The target is protein DltD from Bacillaceae, possibly a single domain of it: MIDIISESAESQLVHHYCLLTQNNRYDLSIAFSSHFYGKSMVTSIQSSKMALLCLEDIHSEHYWAPKLGIADEDISEIQTFFSMVLQSKHICEL

The starting binder is a nanobody: QVQLVESGGGSVQAGGSLRLSCAASGSTSGIVMMGWYRQAPGKQRELVAAIINNRLLVYADFVKGRFTISRDNAKNTVYLQMNSLKPEDTAVYYCKADTERPGGKLSYISYWGQGTQVTVSS

Computed backbone of the complex, before any changes:
Amino acid sequence: MIDIISESAESQLVHHYCLLTQNNRYDLSIAFSSHFYGKSMVTSIQSSKMALLCLEDIHSEHYWAPKLGIADEDISEIQTFFSMVLQSKHICEL
Amino acid sequence: QVQLVESGGGSVQAGGSLRLSCAASGSTSGIVMMGWYRQAPGKQRELVAAIINNRLLVYADFVKGRFTISRDNAKNTVYLQMNSLKPEDTAVYYCKADTERPGGKLSYISYWGQGTQVTVSS
Repeated sequence: MIDIISESAESQLVHHYCLLTQNNRYDLSIAFSSHFYGKSMVTSIQSSKMALLCLEDIHSEHYWAPKLGIADEDISEIQTFFSMVLQSKHICEL
Repeated sequence: QVQLVESGGGSVQAGGSLRLSCAASGSTSGIVMMGWYRQAPGKQRELVAAIINNRLLVYADFVKGRFTISRDNAKNTVYLQMNSLKPEDTAVYYCKADTERPGGKLSYISYWGQGTQVTVSS
């Protein structure tokens, strides 16, 4: 038997994007929650992969690109997109 | 330092088409992104489509397949071809251009057009 020691629920706004590069298509969903340690959950639908990213994390492309299934040739443009849609939490706590 | 002039809005019946244009002038060499946002009464302004670095096309999922963004680099003009219009597409459409701040760390200066009304009647 599993004991539930805490529970919470929330509603969140999820933004869905279709990104078209020269060679690839990415369908990304971005949702912010305080439960994500002040970051956004970025989900790649095609690869079924996700990463928690704040604005400062975009400089760690060696981390998020393979984690999200983003091809090397698309990193620069996707990084720019992230810089425009991700939020800087007051402090990137992770 | 960047001026944006929108055109092509208007009224159309559901199922119809419109083409929005936005011409940028001024200090245009630093533009990283040009795109379209919309705002319906009582709603927040939302991204519709954008072109980043003349290579990445971004669409909000709700307009995928119906709208197409394109750019004429020689004219510094972006277009939004809007097909299969629905009454829920009724909004003021704003052109936006982002320029990178000198010495800024992923910091942008945003310029907005004055908006063009799109009205779709059933």

Each chain is numbered sequentially, with no antibody numbering scheme. The site combines a target strand, H16 to L20, with a helix bearing E77, T80, F81, S83 and M84, and nearby L55, I58 and H59. The binder's CDR2 loop pairs with the strand and leans on the helix, while CDR3 reaches toward I58 and S83. All structures and binding outcomes here are computed, with no measurements behind them.

Substitutions are always in the binder, and each step starts from the working design, the best so far.

Problem: Binder L57 and Y59 make backbone hydrogen bonds to target L20 and C18. Y59 also rests on target L20, and V58 on target L19 and F81. Estimate whether L57G/V58A/Y59G improves, impairs or maintains binding.

Solution: It likely impairs binding severely, and no reliable pose emerges. Glycine can still make backbone bonds, but added flexibility and lost packing probably undermine the strand pairing.

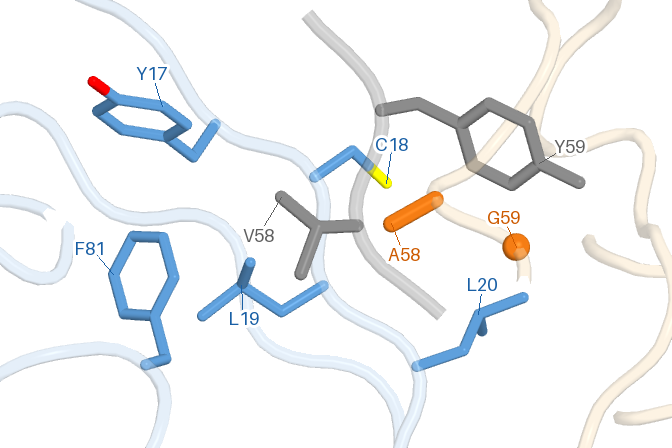
V58A and Y59G beside target Y17 to L20 and F81, with old side chains gray, new ones orange and target residues blue. Each close-up shows one of several predicted models, with close polar atoms joined by dashes; only those that persist from model to model count as bonds in the text.

Problem: Binder L106 lies against target I58, H59 and S83. Does L106I make a better binder?

Solution: No, a far poorer one is predicted, with no dependable pose. Isoleucine is just as hydrophobic but branches next to the backbone, so shape probably matters here.

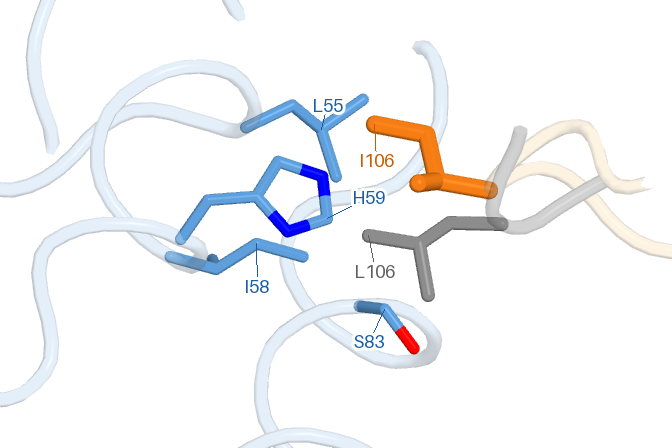
L106I with target L55, I58, H59 and S83.

Problem: Binder V58 and Y59 sit on the target strand, while Y108 hydrogen-bonds to target S83 and touches M84. Which way does binding move with V58H/Y59W/Y108R?

Solution: Sharply downward in the prediction, leaving the pose uncertain. Polar histidine may suit target L19 and F81 poorly, though any of the three substitutions could be responsible.

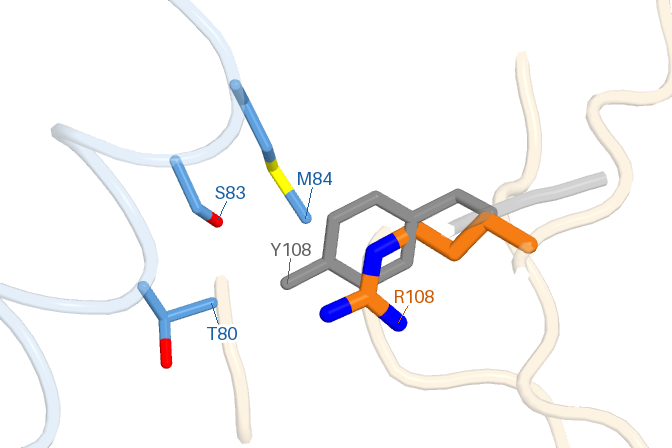
Y108R near target T80, S83 and M84, with the variant laid onto the earlier pose.

Problem: Binder D98 grazes target M84, and Y108 contacts target S83 and M84. With D98P/Y108H, would the binder hold on more firmly?

Solution: No, less firmly, by prediction. P98 makes no lasting contact, H108 turns to target L55, and binder L106 leaves target I58. New contacts from binder L47 to target M84, and from binder I52 and N53 to target E77, apparently cannot offset a rearranged CDR3.

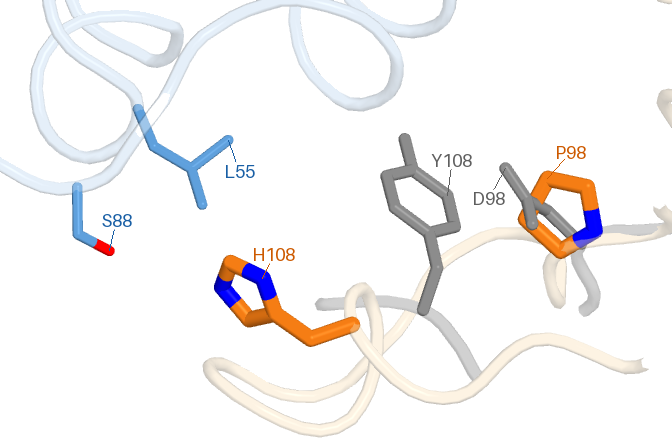
Y108H and D98P with target L55 and S88, the old binder laid onto the new pose.

Problem: Neither G30 in the binder's CDR1 nor P102 in its CDR3 steadily touches the target. Estimate the effect of G30S/P102S.

Solution: It likely improves binding, and this becomes the working design. Neither serine makes steady contact, so contacts do not explain the gain. Altered loop flexibility is one possibility.

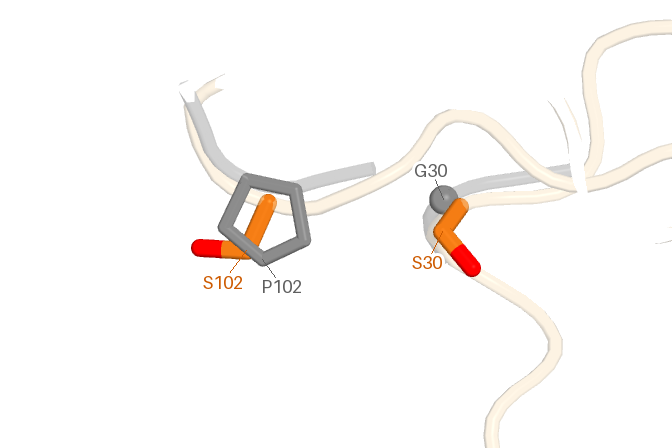
G30S and P102S, with no target residue close enough to draw.

Problem: Binder I52 covers target T80, F81 and M84; binder L56 meets target L19, E77 and I78; binder L106 meets target I58 and S83. Is I52H/L56W/L106N a better binder?

Solution: No, it is predicted to be much poorer and finds no convincing pose. Two hydrophobic contact residues turn polar and a third grows bulky, and each change could plausibly spoil the fit.

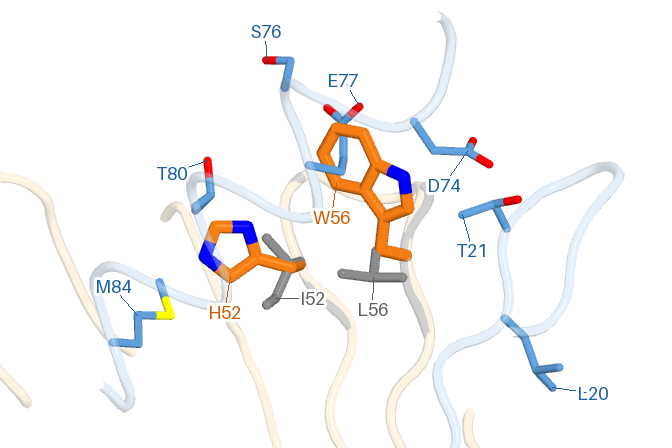
L56W and I52H near target L20, T21, E77, T80 and M84, with the variant laid onto the earlier pose.

Problem: Binder I52 rests on the target helix, L57 bonds to the backbone of target L20, and L106 touches target I58 and S83. Where does binding go with I52V/L57F/L106F?

Solution: Predicted binding goes downward. F57 keeps the backbone bond and F106 adds target H59 and Q79, but V52 retains only target T80. Losing target F81 and M84 may be the cost, although that substitution is not tested alone.

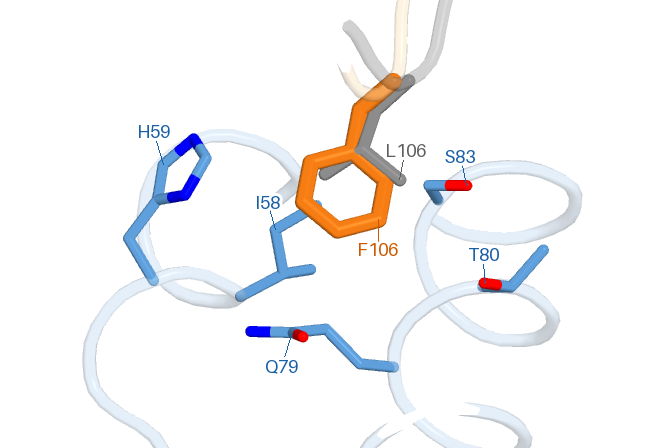
L106F with target I58, H59, Q79, T80 and S83.

Problem: Binder I52 and V58 share target F81, V58 also touches target Y17 and L19, and binder L57 pairs with target L20. Would I52F/L57P/V58L give a firmer hold?

Solution: No, the modelled hold is far weaker, with no trustworthy pose. Proline lacks the backbone NH used in strand pairing, and the two larger side chains may crowd target F81.

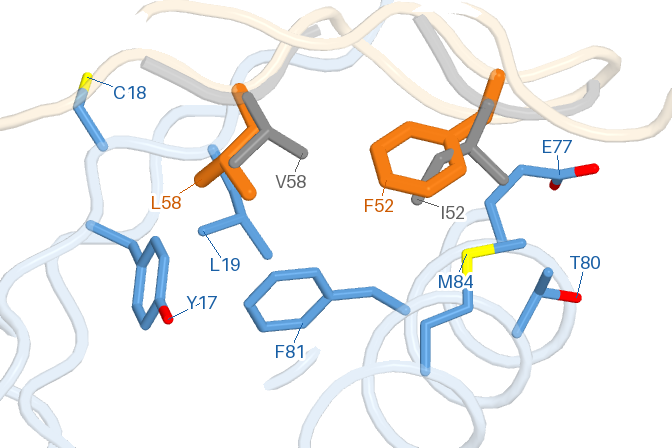
I52F and V58L near target Y17, L19, T80, F81 and M84, with the variant laid onto the earlier pose.

Problem: Binder L106 still sits on target I58 and S83. Estimate what L106V does to binding.

Solution: It likely impairs binding. V106 touches only target H59, and binder Y108 loses its bond to target S83 and its contact with M84. Like isoleucine, valine branches early, which suggests that leucine's shape helps seat the loop.

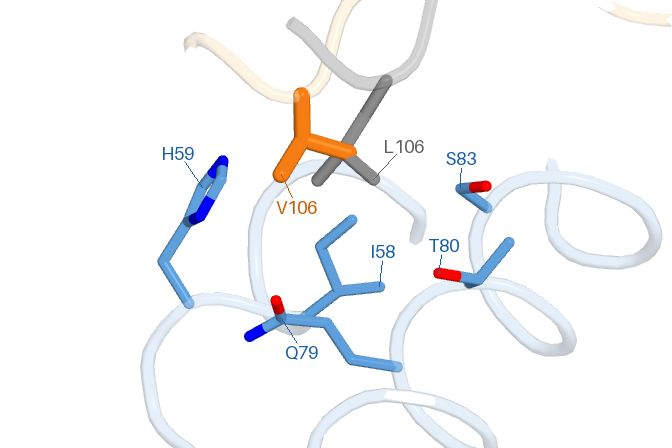
L106V with target I58, H59, Q79, T80 and S83.

Problem: Binder L57 pairs with target L20, and V58 fits against target Y17, L19 and F81. Does L57M/V58M make a better binder?

Solution: No, the prediction is far poorer and the pose unresolved. Methionine is hydrophobic, but it is longer and more flexible than valine, whose compact, strand-favoring shape may be needed at 58.

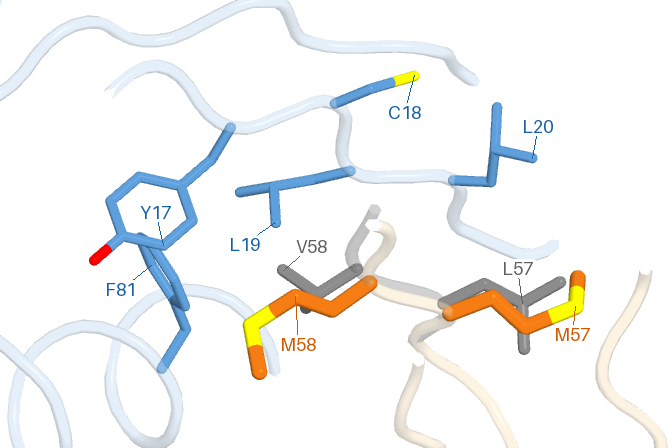
V58M and L57M beside target Y17 to L20 and F81.

Problem: Binder N53 touches target E77, L106 touches target I58 and S83, and Y108 contacts target S83 and M84. Which direction does binding take with N53K/L106Y/Y108R?

Solution: Steeply downward, as computed. K53 hydrogen-bonds to target S76, Y106 lies on target I58 and H59 and bonds to Q79, and R108 bonds to target S83 but leaves M84. These polar bonds may not repay the cost of drawing charged groups away from water.

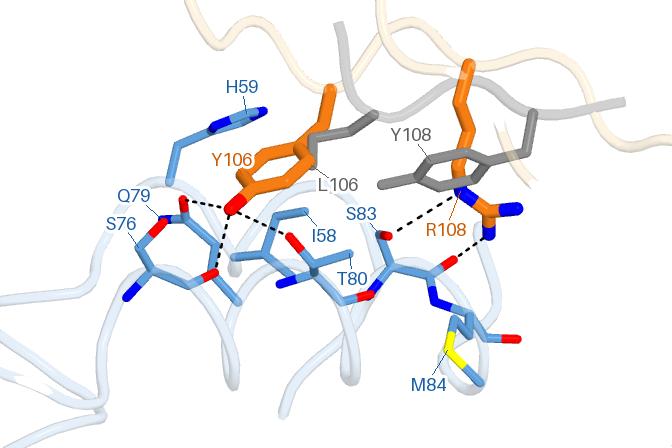
L106Y and Y108R with target I58, H59, S76, Q79, T80, S83 and M84.

Problem: Binder D98 and Y108 both touch target M84, Y108 bonds to target S83, and binder S110 has no steady partner. Would D98N/Y108F/S110D hold the target more firmly?

Solution: Yes, a firmer hold is predicted, and all three substitutions join the working design. N98 only brushes target M84, F108 brushes target T80 and S83, and D110 stays clear. The hydrogen bond to S83 is evidently dispensable, but the thinner contacts do not explain the gain.

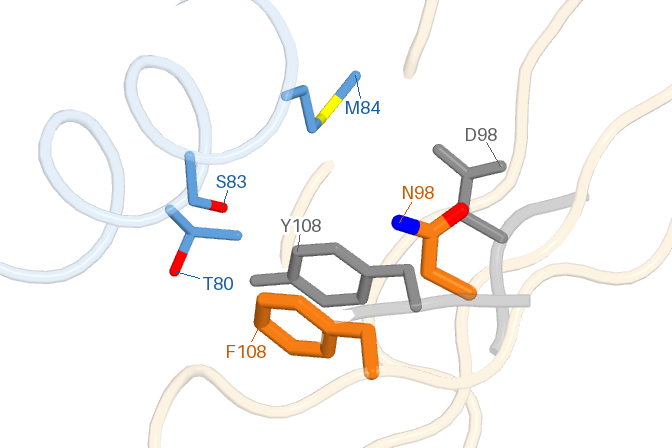
Y108F and D98N with target T80, S83 and M84.

Problem: Binder F108 lightly touches target T80 and S83. Estimate how F108L affects binding.

Solution: It likely improves binding, and L108 is carried forward. Leucine makes the same faint contacts, so the reason is unclear; a smaller nonpolar side chain may let CDR3 settle more easily.

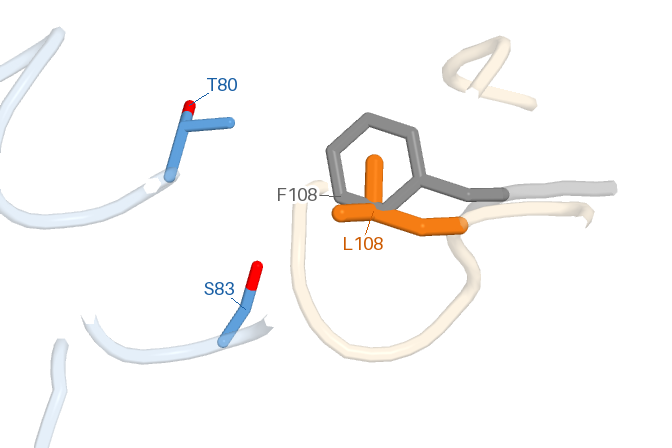
F108L with target T80 and S83.

Problem: Binder Y59 bonds to the backbone of target C18 and rests on target L20. Is the Y59W version a better binder?

Solution: No, it is expected to be poorer. W59 keeps both interactions and adds packing on target C18, but binder K64 loses its contact there. The larger ring perhaps just displaces a neighbor.

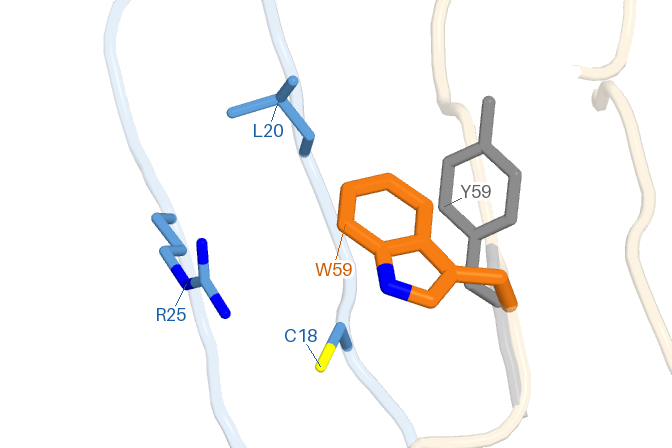
Y59W with target C18, L20 and R25.

Problem: Binder N54 and D110 have no regular contact with the target. Which way does binding move with N54D/D110S?

Solution: Downward, in the model. Neither new residue makes steady contact, while binder K64 moves away from target C18 and R25. Contacts offer little explanation, though D54 might be repelled by nearby target D74 and E77.

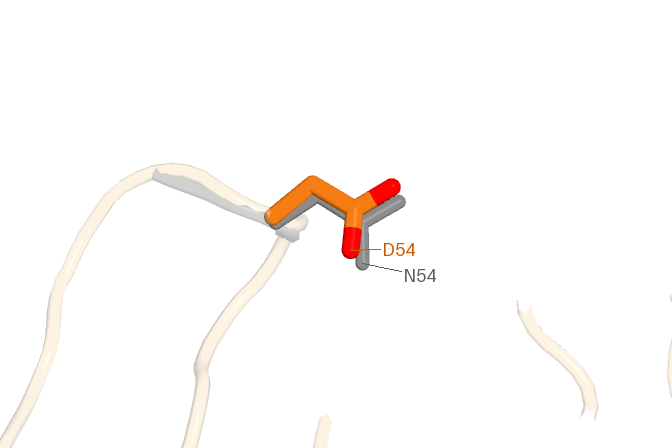
N54D, with no target residue close enough to draw.

Problem: Binder I52 spans target E77, T80, F81 and M84, and binder L57 pairs with target L20. With I52L/L57Q, would the hold be firmer?

Solution: No, it is predicted to be much less firm, and no credible pose remains. Glutamine can still make the backbone bond, so the changed branching at 52 is a suspect, but the two effects cannot be separated.

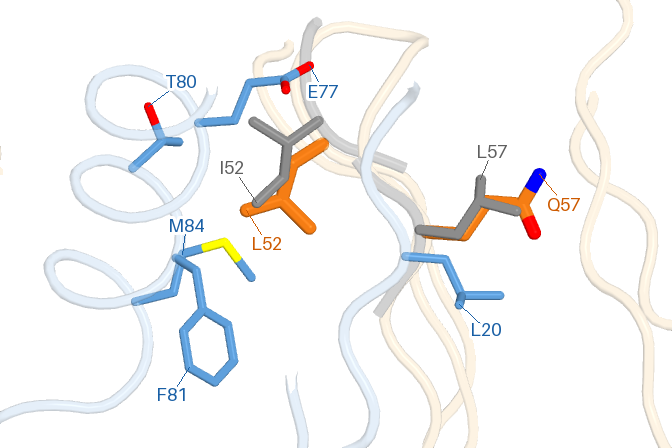
I52L and L57Q with target L20, E77, T80, F81 and M84.

The best design carries G30S/D98N/P102S/Y108L/S110D and has a confidently modelled interface, with predicted binding far better than at the start: QVQLVESGGGSVQAGGSLRLSCAASGSTSSIVMMGWYRQAPGKQRELVAAIINNRLLVYADFVKGRFTISRDNAKNTVYLQMNSLKPEDTAVYYCKANTERSGGKLSLIDYWGQGTQVTVSS

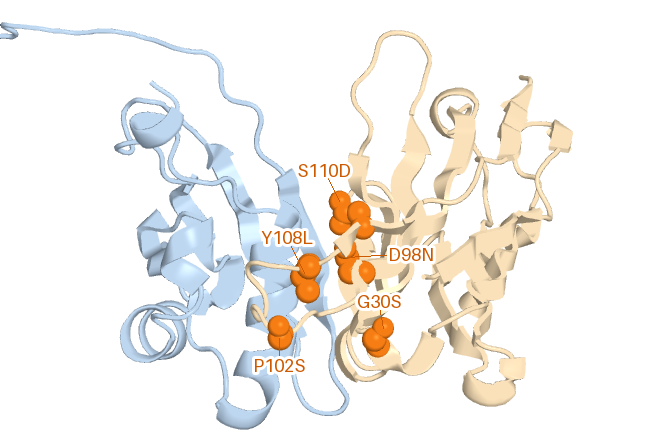
The final complex, with the target pale blue, the binder pale orange and side chains that differ from the start as orange spheres.

For this target, the predictions favor an intact CDR2 strand. Binder L57, Y59 and framework D61 pair through their backbones with target L20, C18 and H16. Medium-sized hydrophobic side chains fill in alongside: binder V58 on target L19 and F81, L56 on target L19 and I78, and I52 on target T80, F81 and M84, with binder M33 and L47 also covering M84. At the acidic edge, binder R55 forms salt bridges with target D74 and E77, and binder N53 hydrogen-bonds to E77.

In CDR3, the predictions favor leucine at 106, against target L55, I58 and H59, and a modest nonpolar residue at 108, with no need for a hydrogen bond to target S83. They argue against early branching at 106 and tryptophan at 59. More tentatively, since those substitutions come in groups, they disfavor replacing binder I52 or V58, or putting glycine or proline in the paired strand. The predicted gains all come at the margins of the interface or beyond it, with the core residues preserved.